Q: The target is a DUF3617 domain-containing protein from Aurantiacibacter luteus: MRPQAGQYRVTTELLEFSMPGAPAGAADMIRQQMAENQGSEYCLTQAEVDEGYEEMARRSQEAGENCSFRRFDANGGNIDAEMVCATPGQGEMTVTMTGRGTPTSSVMETRLTGSLPGMGEMAMRARATHERIGDC

The starting design is a 92-residue minibinder: MARADESELRVVERKDDDGRDVVVLRRRDANGNESELARYPATAPNRAFLLFMMYALFPVLLTDGYEGVRLRIYEDDDGTLVADLTYRRRRR

Predicted complex (target, then binder):
Amino acid sequence: MRPQAGQYRVTTELLEFSMPGAPAGAADMIRQQMAENQGSEYCLTQAEVDEGYEEMARRSQEAGENCSFRRFDANGGNIDAEMVCATPGQGEMTVTMTGRGTPTSSVMETRLTGSLPGMGEMAMRARATHERIGDC
Amino acid sequence: MARADESELRVVERKDDDGRDVVVLRRRDANGNESELARYPATAPNRAFLLFMMYALFPVLLTDGYEGVRLRIYEDDDGTLVADLTYRRRRR
Repeated sequence: MRPQAGQYRVTTELLEFSMPGAPAGAADMIRQQMAENQGSEYCLTQAEVDEGYEEMARRSQEAGENCSFRRFDANGGNIDAEMVCATPGQGEMTVTMTGRGTPTSSVMETRLTGSLPGMGEMAMRARATHERIGDC
Repeated sequence: MARADESELRVVERKDDDGRDVVVLRRRDANGNESELARYPATAPNRAFLLFMMYALFPVLLTDGYEGVRLRIYEDDDGTLVADLTYRRRRR
């Protein structure tokens, strides 16, 4: 299901953070960076809607030099994707992205798991909500 | 050169004024204003945390309607690890 072009508002929240040995206040710092996006707005143009999920996947693949999709599925407007990011000597991180919505509202959950050199398993989960609030 | 209206988050290891190894998170906003958001001793947990945050913010920015999102993790000429995340706000 394709989103309707229009003005959107985004909210983002941290749902889970787990890191053995994290510095004090680590989760709050991540939330603070996500708060930079609270209530931000953007215009989704019809041209962008017409590009579809295939172009979104291509741009996302190109955005992470150290990352590549293991899978990307956008059937029926639902997104189910897995991306692996690795830097030699720095371990491997796996990102999953699941998205659901209607033409005017969507929720995307991201989950990051993996380990880095000298560390135990780390995890993060976040949710981004996009709501159409009008025309651009 | 950085694009106008581009924001940047950057993690870099370096020595502080006392010669101690630190890992630093810095931000340059869309107006070019720079700030230091965090500074820790360059221990493995602290390095891992800041790197993990960059990995975590990357997909969040991809899904939040930003454009020009780019994550790079590389070693500079001195062999020092750098993580760099750039993005632009979409037209409002």

How does it sit?

A: All structures and binding outcomes here are computed, not measured. The binder's helix lays Phe49, Phe52, Tyr55 and Phe58 across a greasy, methionine-rich target surface. Binder Leu71 and Arg91 pair their backbones with the target's, while binder Arg27 and Arg90 form salt bridges with target Glu36 and Glu48, respectively.

Q: Taking that binder as the incumbent, what about leucine in place of Phe58 and tyrosine in place of Leu51?

A: Predicted binding is about the same. Leu58 keeps target Ala63 but loses Gly64, Cys67 and Met83, and Tyr51 leaves target Leu116. New packing elsewhere on the helix may compensate. The incumbent stays, as it does after any tie or loss.

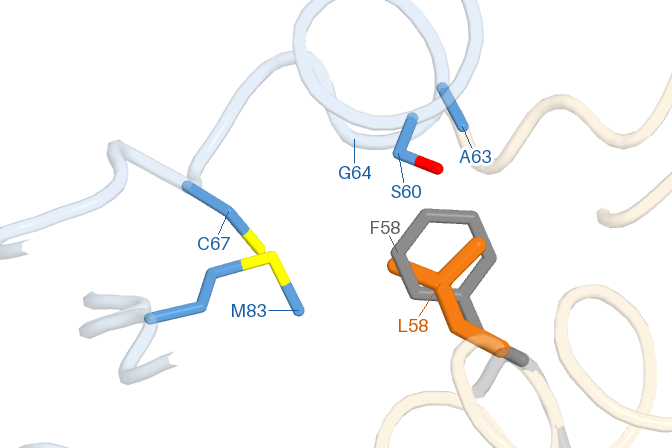
Leucine (orange) in place of Phe58 (gray), with target Ala63, Cys67 and Met83 (blue). Dashes in these pictures mark polar contacts in a single prediction; the text counts only contacts that most of the models share.

Q: And isoleucine in place of Asn46, with phenylalanine in place of Thr63?

A: This mutant is computed to be strongly unfavorable. Thr63 sat against target Met108, where a ring may not fit, but no reliable complex emerges to confirm that.

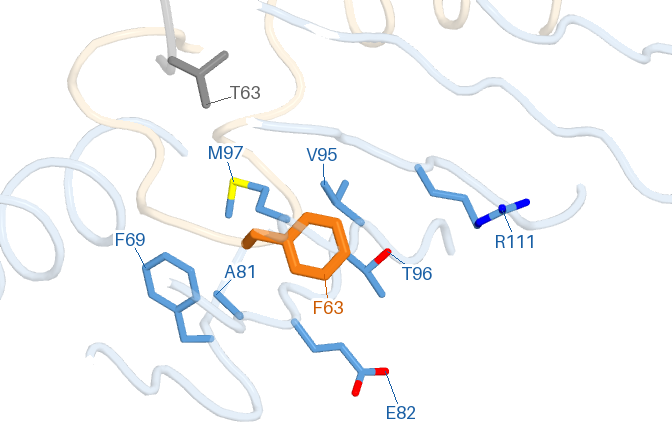
Phenylalanine in place of Thr63, overlaid on the incumbent's pose near target Val95 and Met97.

Q: What about tyrosine in place of both Val69 and Leu71?

A: The mutant is far less likely to bind, by the model. Leu71 made backbone hydrogen bonds with target Ala63 and Glu65. Bulky rings might disturb that pairing, though the mutant's placement is uncertain.

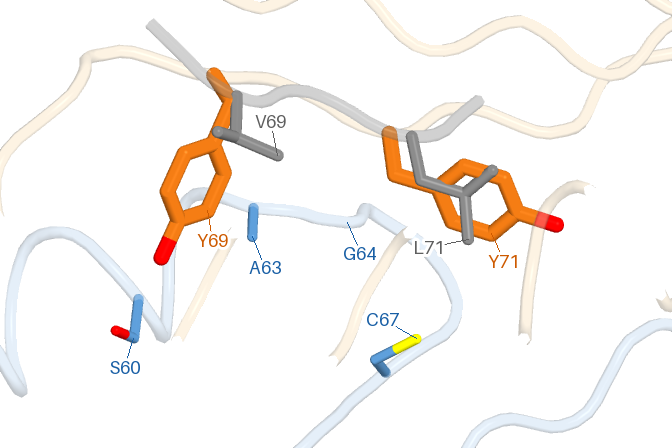
Tyrosines in place of Val69 and Leu71, near target Ala63, Gly64 and Cys67.

Q: And phenylalanine in place of Leu71, with histidine in place of Asn46?

A: These swaps are expected to reduce affinity sharply. Asn46 only grazed target Pro23, so suspicion falls on another ring at 71, but there is no dependable structure and neither swap is isolated.

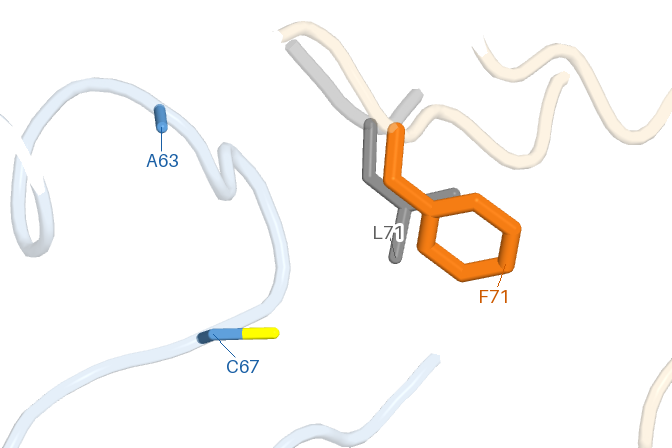
Phenylalanine in place of Leu71, overlaid on the incumbent's pose near target Ala63 and Cys67.

Q: How about tyrosine in place of Met53 and valine in place of Ile73?

A: The pair is computed to be favorable, making this mutant the incumbent. Tyr53 retains the packing against target Met29 and Ile30 and adds a hydrogen bond to Gln33; a ring with a polar tip plausibly suits this border of the greasy patch. Val73 trades a backbone bond to target Asn66 and contact with Thr87 for packing against Asn66 and Pro88, while binder Tyr55 gains a bond to that asparagine. Either swap could be responsible.

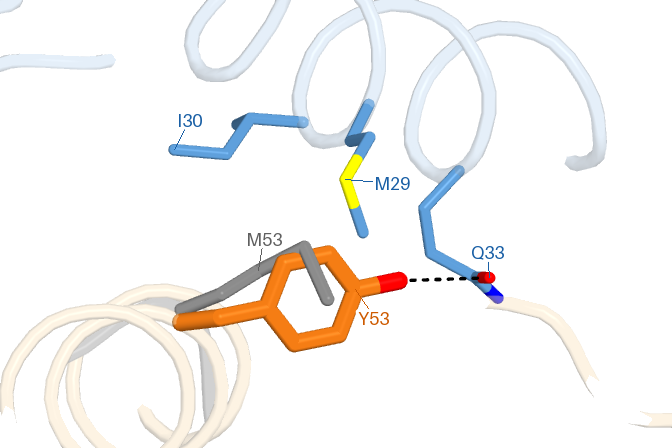
Tyrosine in place of Met53, with target Met29, Ile30 and Gln33.

Q: What about lysine in place of Tyr66 and asparagine in place of Arg92?

A: A large drop in affinity is expected. Tyr66 rested on target Asn37, and Arg92 on target Glu41. The mutant cannot be placed reliably, leaving the cause open.

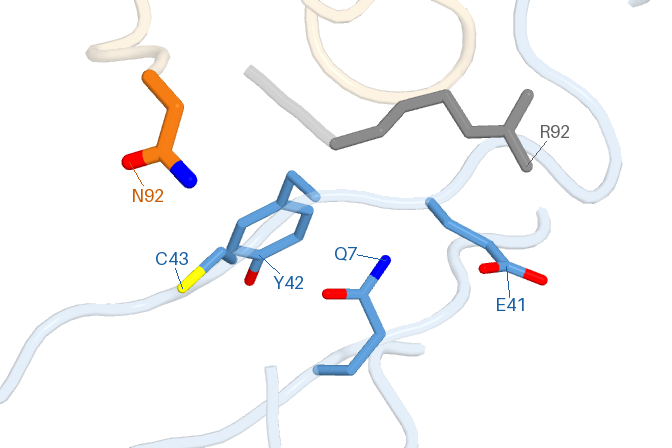
Asparagine in place of Arg92, overlaid on the incumbent's pose near target Glu41 and Tyr42.

Q: And lysine in place of Val73, with glutamate in place of Arg90?

A: That is computed to be strongly unfavorable. Arg90 lay against target Tyr42, bonded to the Cys43 backbone and paired with Glu48. Glutamate loses these contacts and probably repels that acid. Lys73 also shifts from target Asn66 and Pro88 to Thr87, so both swaps may contribute.

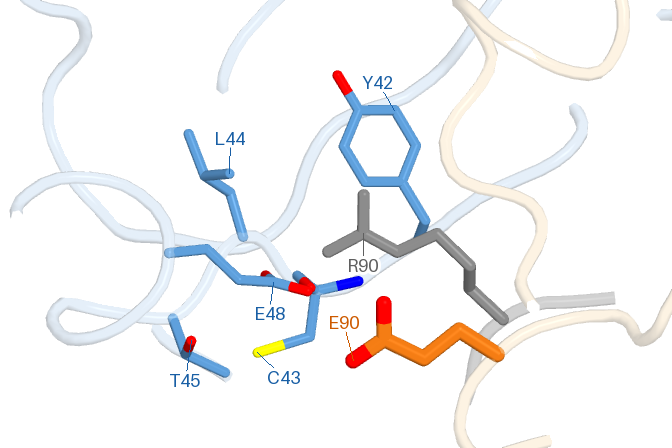
Glutamate in place of Arg90, with target Tyr42, Cys43 and Glu48.

Q: What comes of methionine in place of Ala56 and tyrosine in place of Leu57?

A: Expected affinity hardly moves. Met56 adds contact with target Ile30, and Tyr57 hydrogen-bonds to target Gln33 and Asn37. The contacts do not explain why these additions bring no gain.

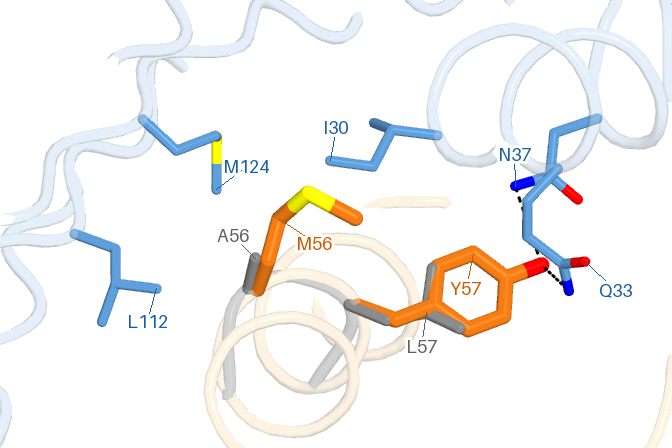
Methionine in place of Ala56 and tyrosine in place of Leu57, with target Ile30, Gln33, Asn37 and Met124.

Q: And glutamate in place of Leu51, with glutamine in place of Arg89?

A: The pair is computed to be neutral. Glu51 still touches target Leu116 and bonds to Thr87, perhaps offsetting the lost bond from Arg89 to the target's Glu36 backbone.

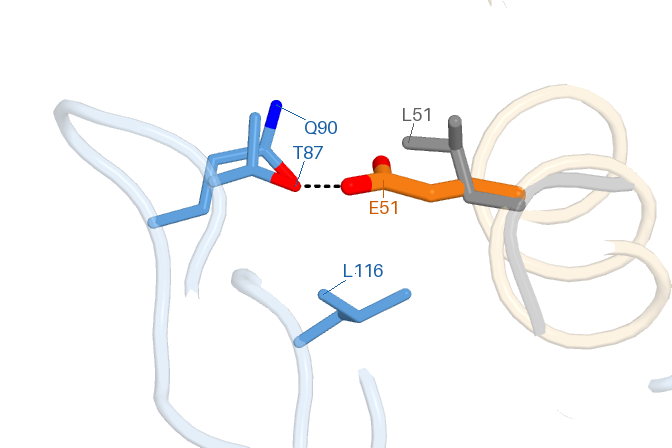
Glutamate in place of Leu51, with target Thr87 and Leu116.

Q: What about lysine in place of Arg72 and aspartate in place of Glu75?

A: By the model, binding becomes far less likely. Arg72 leaned on target Glu65, and Glu75 on target Pro88. Both charges are preserved, so reach or shape may matter, but without a trustworthy complex that is a guess.

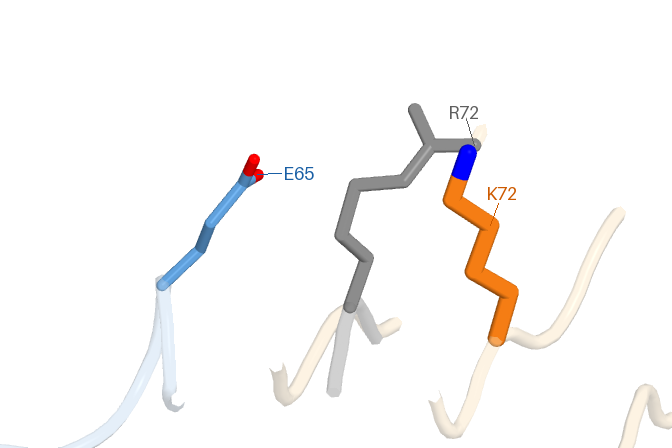
Lysine in place of Arg72, overlaid on the incumbent's pose near target Glu65.

Q: And tyrosine in place of Phe52, with glutamate in place of Arg92?

A: This is expected to reduce affinity. Tyr52 keeps target Met93 and Met122 and gains Met19, but loses Phe17, Leu112, Ala123 and Met124. Its hydroxyl probably suits that oily pocket poorly. Glu92 still touches target Glu41, though now with like charge.

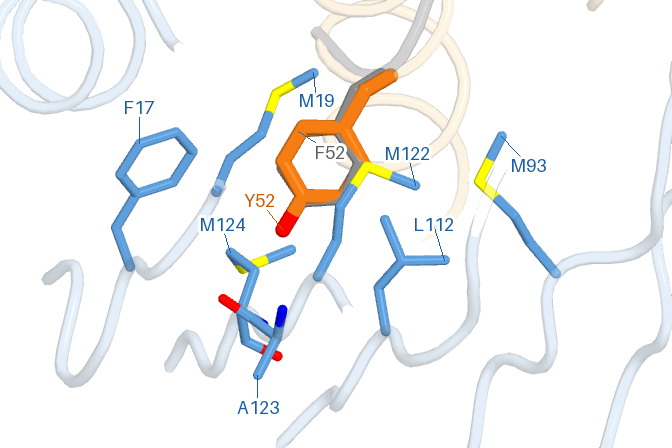
Tyrosine in place of Phe52, with target Phe17, Met93, Leu112 and Met124.

Q: How about tyrosine in place of Arg70 and lysine in place of Arg91?

A: The mutant is about as likely to bind, by the model. Arg70 only brushes the target in the incumbent, while Tyr70 rests on target Ala63. Lys91 keeps the backbone pairing with target Cys43, which may explain why it is tolerated.

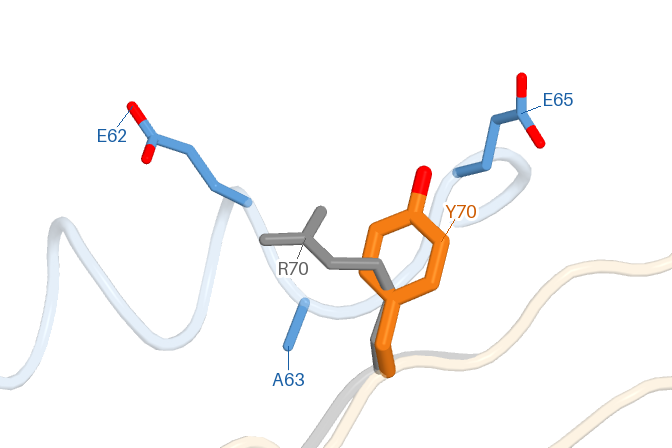
Tyrosine in place of Arg70, with target Glu62, Ala63 and Glu65.

Q: And histidine in place of Tyr66, with isoleucine in place of Arg90?

A: These swaps are computed to be highly unfavorable. No convincing complex forms. Isoleucine cannot reproduce the salt bridge to target Glu48, and histidine may not replace tyrosine against target Asn37.

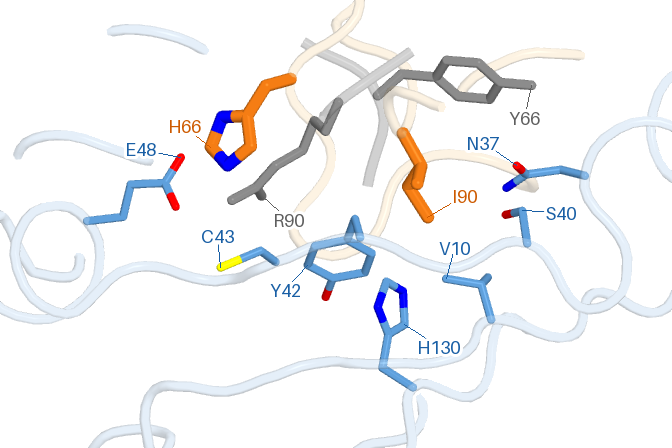
Histidine in place of Tyr66 and isoleucine in place of Arg90, overlaid on the incumbent's pose near target Asn37, Tyr42 and Glu48.

Q: What about lysine in place of Arg27 and serine in place of Asp64?

A: The pair is expected to enhance affinity, and both swaps join the incumbent. Lys27 keeps the salt bridge to target Glu36 and adds a hydrogen bond to Gln33. Ser64 gives up target Val10 and Thr12 but retains a backbone bond to Asn37, while binder Thr63 gains packing against target Met97 and Thr110. Removing a charge beside this greasy surface may help, though the credit cannot be divided.

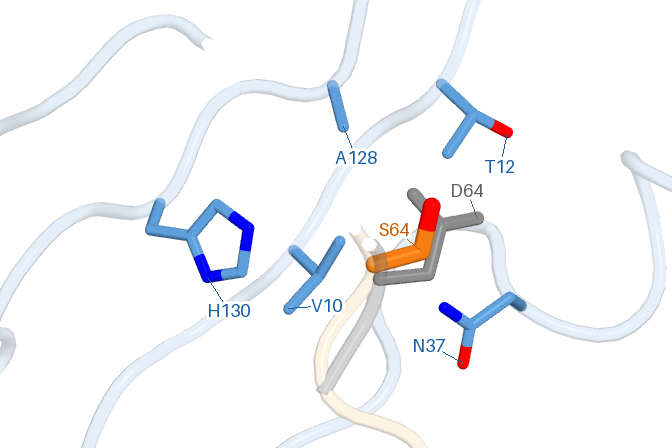
Serine in place of Asp64, with target Val10, Thr12 and Asn37.

Q: And phenylalanine in place of Leu9, with glutamate in place of Leu71?

A: This mutant is less likely to bind, by the model. Phe9 still touches target Gln33, and Glu71 keeps the backbone pairing. The cost may be indirect: binder Tyr55 loses target Asn66 and Leu112, and binder Leu51 loses target Leu116.

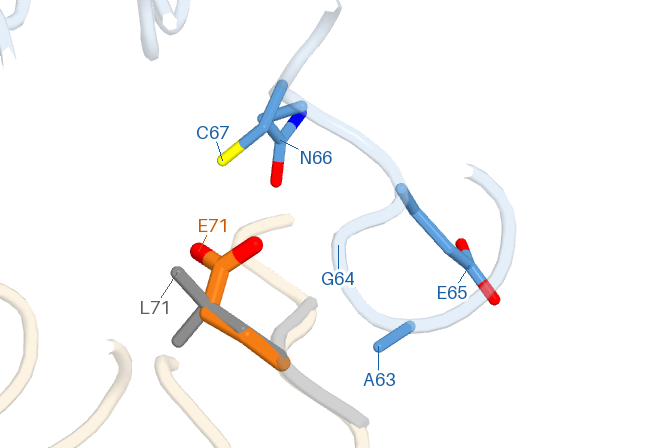
Glutamate in place of Leu71, with target Ala63, Gly64 and Glu65.

Q: What comes of glutamate in place of Ala48 and tryptophan in place of Tyr74?

A: Little change in affinity is expected. The new glutamate keeps target Leu116 but loses Met119. Trp74, like the tyrosine, merely skims target Pro88, so its larger ring seems to go unused.

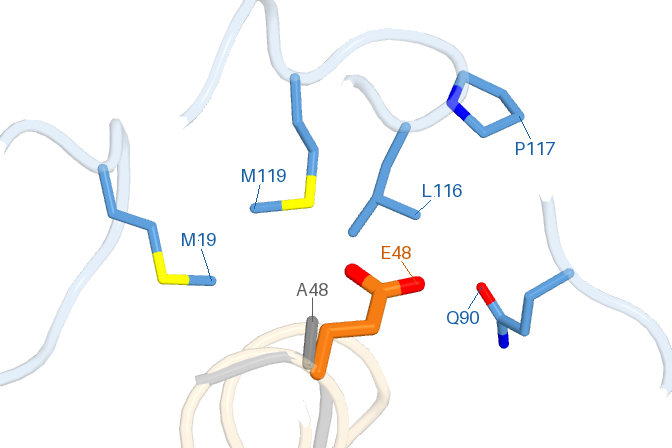
Glutamate in place of Ala48, with target Leu116 and Met119.

Q: And tryptophan in place of Tyr40, with isoleucine in place of Leu57?

A: The mutant is computed to be favorable and becomes the incumbent. Where Tyr40 had come to rest only on target Pro23, Trp40 also covers Met29, plausibly through its broader ring. Ile57 stays against target Gln33, and binder Phe49 regains target Phe17 and Ile30. Better packing here may outweigh contacts lost by binder Ala38 and Phe58, but neither swap is isolated.

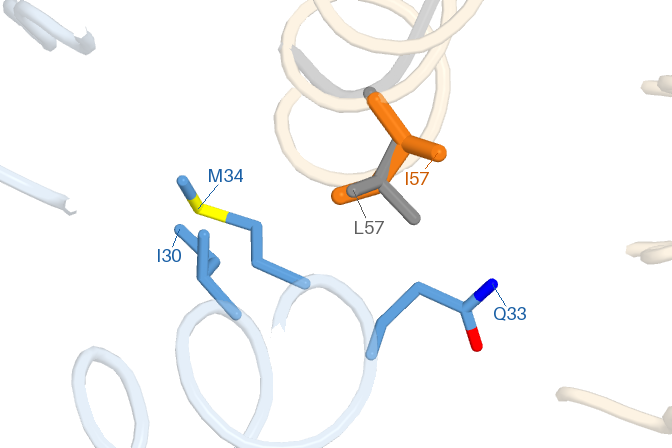
Isoleucine in place of Leu57, with target Ile30, Gln33 and Met34.

Q: Which design is best overall?

A: That incumbent: MARADESELRVVERKDDDGRDVVVLRKRDANGNESELARWPATAPNRAFLLFYMYAIFPVLLTSGYEGVRLRVYEDDDGTLVADLTYRRRRR

It carries Lys27, Trp40, Tyr53, Ile57, Ser64 and Val73. By the model, it is far more likely to bind than the start, and its interface is predicted with confidence.

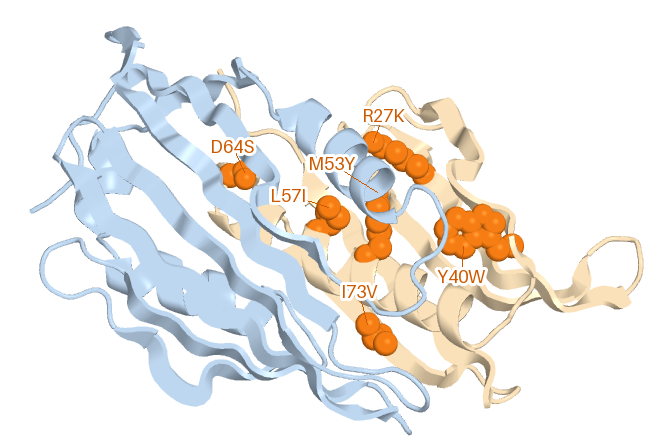
The final complex, with the target pale blue, the binder pale orange and the changed side chains as orange spheres.

Q: What does this target want from a binder?

A: The predictions favor an aromatic helix on the greasy surface: Phe49 against target Phe17 and Ile30, Phe52 against target Leu112 and Met124, and tyrosines at 53 and 55, where polar partners are within reach. Alongside, they favor a broad ring at 40 and a small, neutral residue at 64. At the edges, they favor positive charges at 27 and 90 facing target glutamates, and backbone pairing through Leu71 and residue 91.

They disfavor a hydroxyl on binder Phe52, a ring at 63, rings or an acid at 71, replacing Tyr66 or Arg90, and shortening Arg72 and Glu75 together. Because every mutant carries two swaps, each preference for a single position remains an inference.